The target is a DUF5082 domain-containing protein from Pseudobutyrivibrio.

Target sequence: MGDISSLQREIYRLEDEIRELQKEKEVGEDFIDEVNRGVSHNDEEFDRRYSLATGMGEKRGRATFAEKLMSRMQNNYGQIKRQQIAESANNMLNKAFNRIYEIEDAIANKRQQISNLENEIARIIAAQEEERRRHEACC

Starting minibinder: MDKDRYRRLLRIFAEVRREAEAESDPEALREVRRAFDQAEDLFRRLYPRLKEFFDSDDGGEDAYTFFRLLVELYIAIHRLFSQAARDD

Computed backbone of the complex, before any changes:
Amino acid sequence: MGDISSLQREIYRLEDEIRELQKEKEVGEDFIDEVNRGVSHNDEEFDRRYSLATGMGEKRGRATFAEKLMSRMQNNYGQIKRQQIAESANNMLNKAFNRIYEIEDAIANKRQQISNLENEIARIIAAQEEERRRHEACC
Amino acid sequence: MDKDRYRRLLRIFAEVRREAEAESDPEALREVRRAFDQAEDLFRRLYPRLKEFFDSDDGGEDAYTFFRLLVELYIAIHRLFSQAARDD
């Protein structure tokens, strides 16, 4: 013993570590939400500007001009740049998902360690009770 | 290192924003301000989480790349609208 007090202190330490990992996981989940929201918002703003280009052409009587502007937005910036932004966001998201997976695995391992320590404490208590019963039987 | 990259990115944002606003007519100016306000707001929301969640420069590099691409997209769209206005 060392024994029961030491084991209980280790359980408390592991529980503290789990709480810190849970906080880190929540930050990662918020990060993922903000990246997804940013990409969605960027797509919405692109679409809004595309609509403005249409309106500028109609207002100025320049339908062919508006068609050229919209075509360049779709071909050069709508497909290429939005795809590059999505790929960069996916790289960030993949790293965040991998880190969250590592955190979840670490939490599961620490919970298993706690279970093992709780079982050890139970074994020690059972051994102490058996010794007490033997002593009483002598008396 | 992330703090230095963050400050450098903010300086780049400020310089590009000043140039874009100076080049814009009144209708384009509103869209330029809206775009940069949105990019700065998203960047401001992501940076604290990036700092707390990623321990390595790899996370910082990916975030820097993402924000740079967003700024480049908004600049490219602004230039496209400006070119269209001049040709008109």

Every structure and outcome here is a computational prediction, untested by experiment.

## Candidate 1

We begin with the binder mutations L42F and D62E, and predicted affinity is essentially unchanged. Neither version has a reliable placement on the target, so we have no contacts to interpret. The starting design remains our parent sequence.

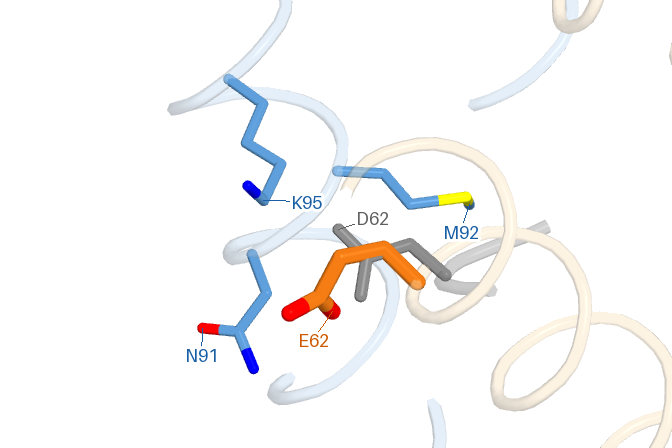
Binder D62E with target N91, M92 and K95, showing the old side chain in gray, the new one in orange and target residues in blue. Throughout, dashed lines are the polar contacts of just the one model drawn; the text counts only contacts that most of the models share.

## Candidate 2

With E31I and L69F, predicted binding is weaker. Both mutations add hydrophobic surface, but the binder's position is still uncertain, leaving the decline unexplained.

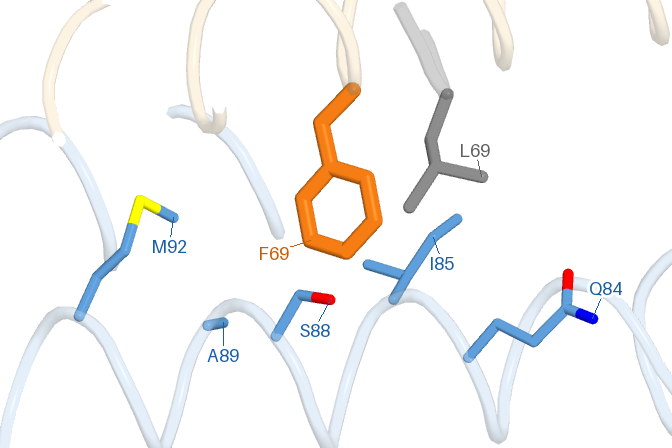
Binder L69F with target Q84, I85, S88, A89 and M92.

## Candidate 3

E27D and R34H, both in helix 2, leave predicted affinity about level. Binder D27 just grazes target M56, and H34 grazes target E45 and R48. Such marginal contacts seem to add little, and we keep the parent sequence.

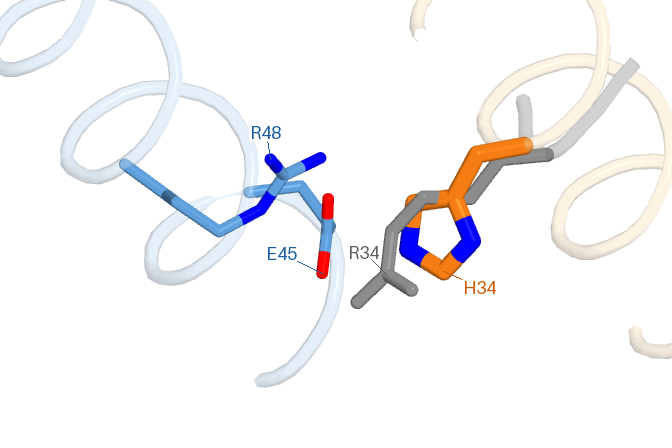
Binder R34H with target E45 and R48.

## Candidate 4

Moving to helix 3, Y74F and F81L make no appreciable difference to predicted binding. Removing a hydroxyl at one site and an aromatic ring at the other still leaves the binder without a settled placement.

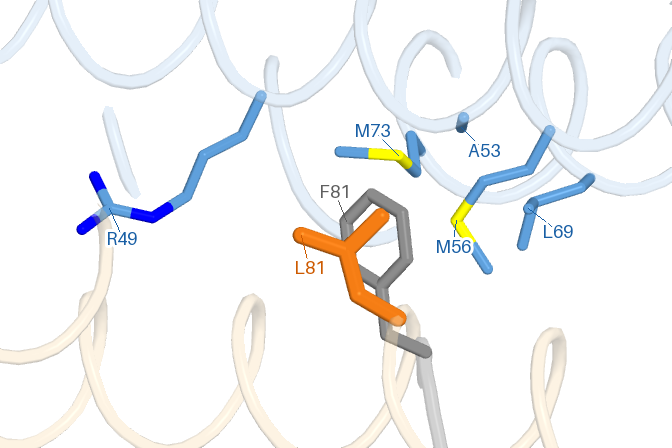
Binder F81L with target R49, A53, M56, L69 and M73.

## Candidate 5

L50K with D87N is expected to reduce affinity. The pair makes the binder more positive, but without a dependable complex we cannot say whether charge is the cause.

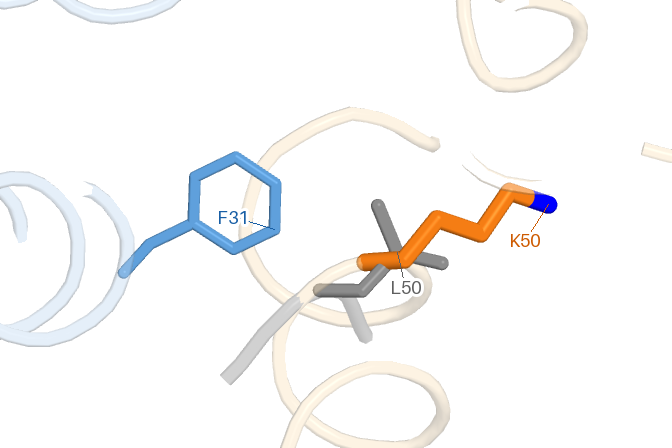
Binder L50K with target F31.

## Candidate 6

Next come R49L and L73Q, and predicted affinity increases. We now have a well-defined complex: binder L49 in helix 2 rests against target D30, F31 and E34, while Q73 in helix 3 meets target I85. Leucine plausibly suits the aromatic F31 better than arginine does, although either mutation could be responsible. This becomes the parent sequence.

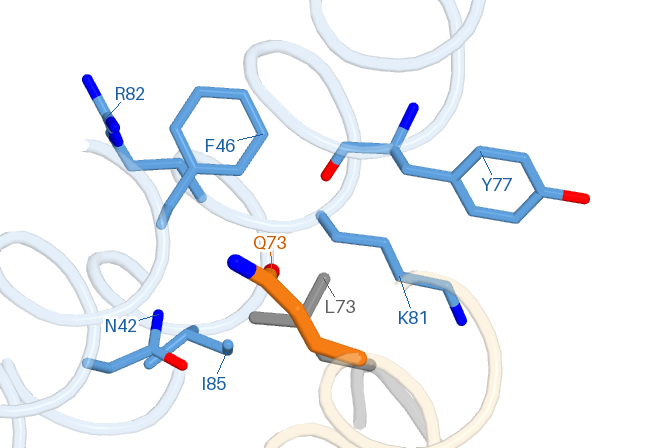
Binder L73Q with target N42, F46, Y77, K81, R82 and I85.

## Candidate 7

When we combine F81L with A84F, predicted affinity decreases. In the parent sequence, F81 lies against target R49, L52 and M73, and A84 against target F65 and L69. After the mutations, the binder's placement becomes uncertain again. Perhaps a phenyl ring cannot fit where alanine's methyl group sits.

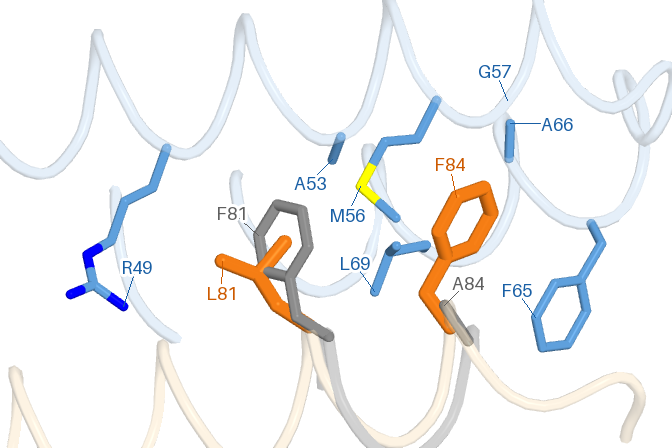
Binder A84F and F81L with target residues including R49, M56, F65 and L69.

## Candidate 8

G59V and L69A, both in helix 3, make predicted binding much stronger. Where glycine has no consistent partner, binder V59 reaches target M92 and K95. Binder position 69 goes from packing against target Q84 and I85 to just brushing them and K81.

Elsewhere, binder F53 gains target I103 and binder D62 hydrogen-bonds to target N91, although hydrogen bonds to target S88 and H41 disappear. Valine may add hydrophobic contact while the smaller alanine lets the helix settle. We carry both forward in the new parent sequence.

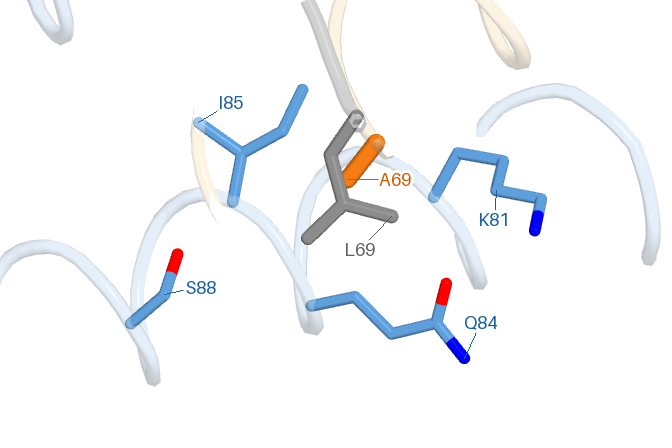
Binder L69A with target K81, Q84, I85 and S88.

## Candidate 9

For F53I with Q73D, predicted affinity decreases sharply. Binder F53 in helix 2 spans target E24, V27, G28, A96, R99 and I103, whereas isoleucine keeps only V27, G28 and R99. At binder position 73, aspartate still touches target K81 but loses the hydrogen bond to N42 and the contact with I85. Both replacements may simply lack the reach.

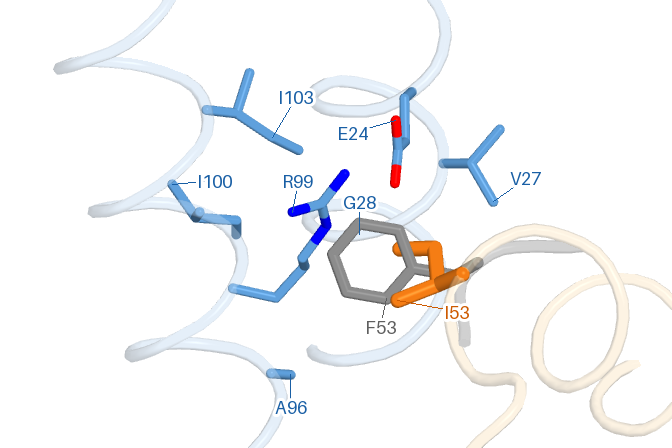
Binder F53I with target E24, V27, G28, A96, R99, I100 and I103.

## Candidate 10

R34S and L50F give weaker predicted binding. Binder R34 forms a salt bridge with target E45 and lies against the like-charged R48, and serine keeps neither interaction. Binder position 50 meets target F31 with either side chain. The lost salt bridge is a plausible cause, though binder F53 also slips off target I103.

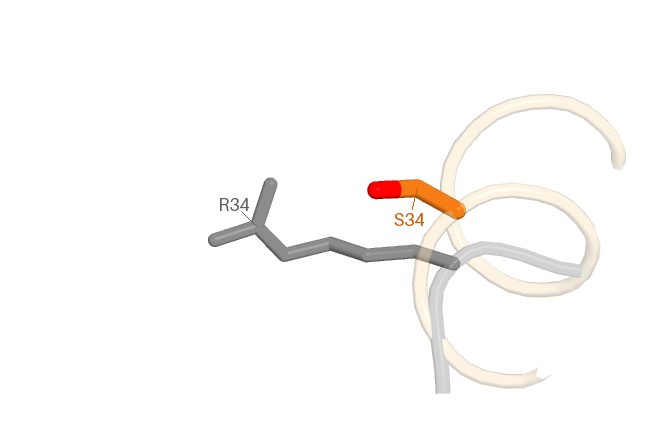
Binder R34S, with the old binder laid onto the new pose and no target residue near enough to draw.

## Candidate 11

A76K and D87Y are expected to reduce affinity greatly. In helix 3 of the parent sequence, A76 sits against target Y77 and D87 skims target K68. With both enlarged, the binder no longer has a reliable placement, possibly because of crowding.

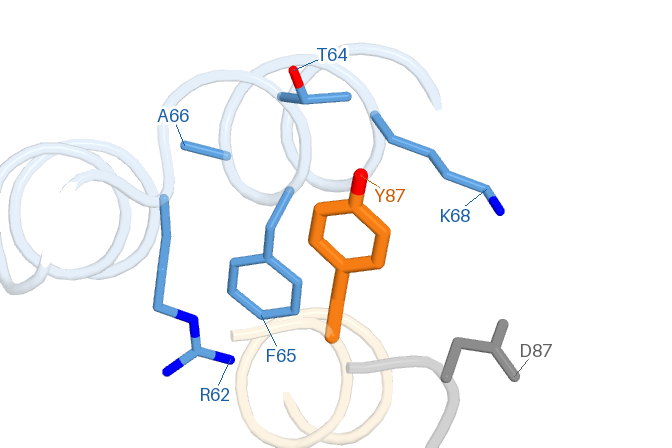
Binder D87Y, laid onto the earlier design's pose, with target R62, T64, F65, A66 and K68.

## Candidate 12

Now we try L49Y with F66L, and predicted affinity decreases. Tyrosine keeps leucine's partners and adds target V27. In helix 3, however, binder L66 holds target I85 and M92 but loses V39 and A89. The hydrogen bond to target N91 also goes, and a new salt bridge from binder D58 to target K95 apparently cannot compensate.

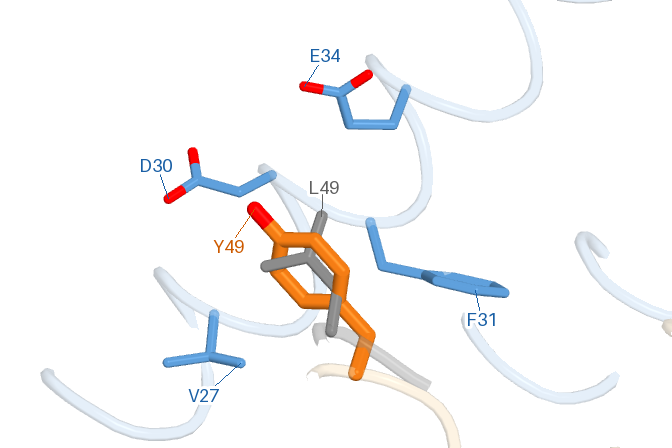
Binder L49Y with target V27, D30, F31 and E34.

## Candidate 13

With V32I and L50I, predicted binding holds roughly steady. Binder position 32 still only brushes target R49, and position 50 still meets target F31, as we might expect from conservative aliphatic swaps. The parent sequence stays.

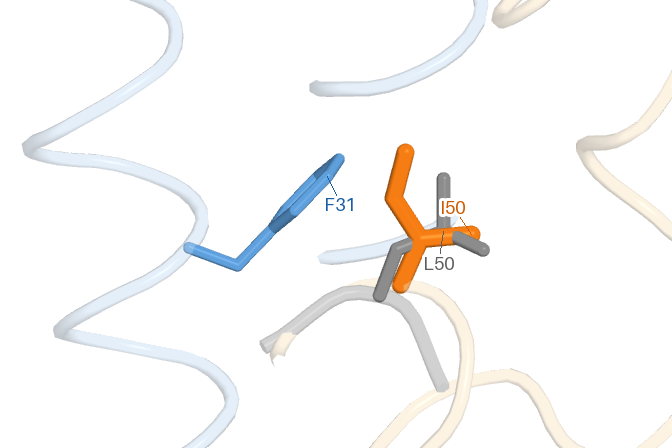
Binder L50I with target F31.

## Candidate 14

R45N together with A84S is expected to reduce affinity. Binder N45 in helix 2 still touches target E34 but cannot replace arginine's salt bridge. Binder S84 keeps target F65, adds L69 and hydrogen-bonds to R72, while binder L80 and F81 lose target M73. The lost charge pairing and packing may outweigh these gains.

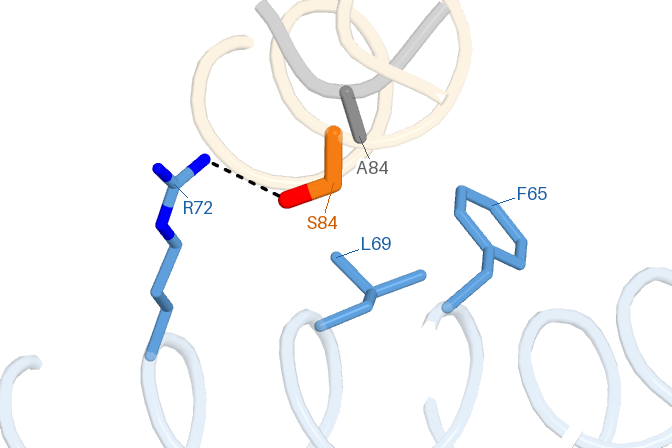
Binder A84S with target F65, L69 and R72.

## Candidate 15

Introducing L49Y and L50Y makes predicted binding much weaker. Binder position 49 trades target E34 for V27, and position 50 adds target M92 to F31. Meanwhile, the binder loses packing against target I103 and K81 and its hydrogen bond to target N91. Adjacent bulky rings may disturb the wider fit.

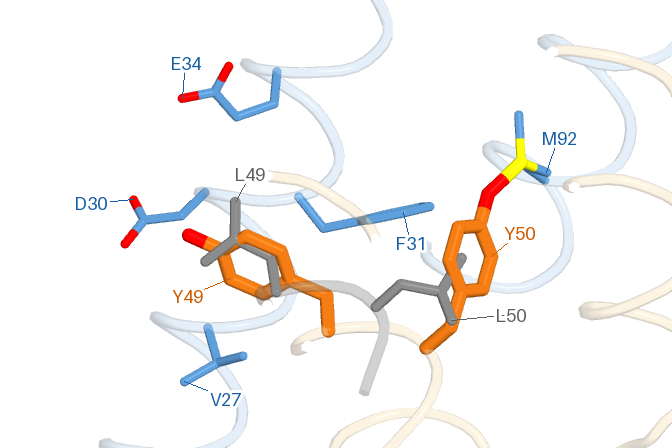
Binder L49Y and L50Y with target V27, D30, F31, E34 and M92.

## Candidate 16

L29A with F81L is expected to enhance affinity. Binder position 29 in helix 2 has no lasting target contact before or after. Binder L81 keeps target L69 and exchanges R49, M56 and M73 for L52 and A53. Leucine may fit this hydrophobic patch better, but F81L brings no gain in its earlier pairings, so we cannot credit it alone. Both mutations enter the parent sequence.

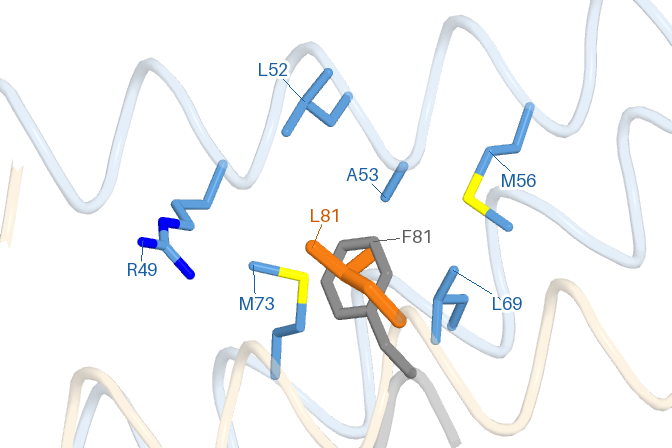
Binder F81L with target R49, L52, A53, M56, L69 and M73.

## Candidate 17

With R34N and L49Y, predicted affinity decreases. Binder N34 gives up the salt bridge to target E45 and the contact with R48, while Y49 meets the same target V27, D30 and F31 as leucine. This echoes R34S, but every candidate containing L49Y also fares worse, so either mutation may contribute.

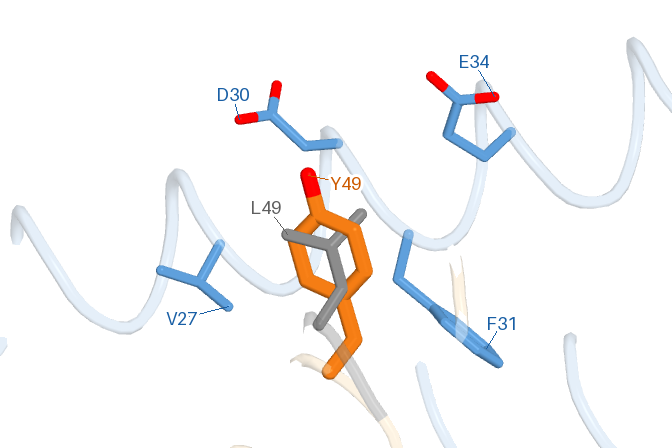
Binder L49Y with target V27, D30, F31 and E34.

## The design and its interface

Our best design is candidate 16, carrying L29A, R49L, G59V, L69A, L73Q and F81L. Its predicted binding is much stronger than the starting design's.

Final sequence: MDKDRYRRLLRIFAEVRREAEAESDPEAAREVRRAFDQAEDLFRRLYPLLKEFFDSDDVGEDAYTFFRALVEQYIAIHRLLSQAARDD

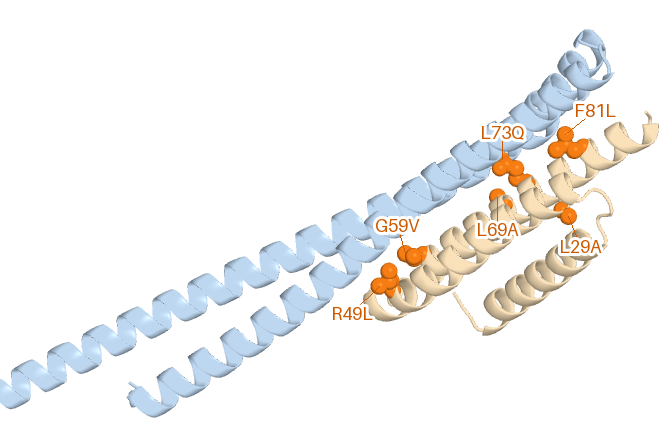
The final complex, with the target pale blue, the binder pale orange and side chains that differ from the start as orange spheres.

So what does this target want? Because the mutations come in pairs, our preferences at single positions are inferences. The predictions favor a long hydrophobic face across binder helices 2 and 3. Aliphatic L46, L49 and L50 gather around target F31, and V59 meets target M92. Aromatic F53 reaches from target V27 to I103, and F66 from target V39 to M92. Farther along, binder I77, L80 and L81 cover the patch around target L52, L69 and M73.

Small residues are favored at binder positions 69, 76 and 84, facing target I85, Y77 and F65. Polar partners complete the interface: binder R34 and R45 form salt bridges with target E45 and E34, while binder Q73 and D62 hydrogen-bond to target N42 and N91.

The predictions argue against shortening those arginines, shrinking binder F53 or F66, or placing aspartate at 73. They also disfavor aromatic rings at binder positions 49 and 50, and extra bulk where the alanines sit against the target.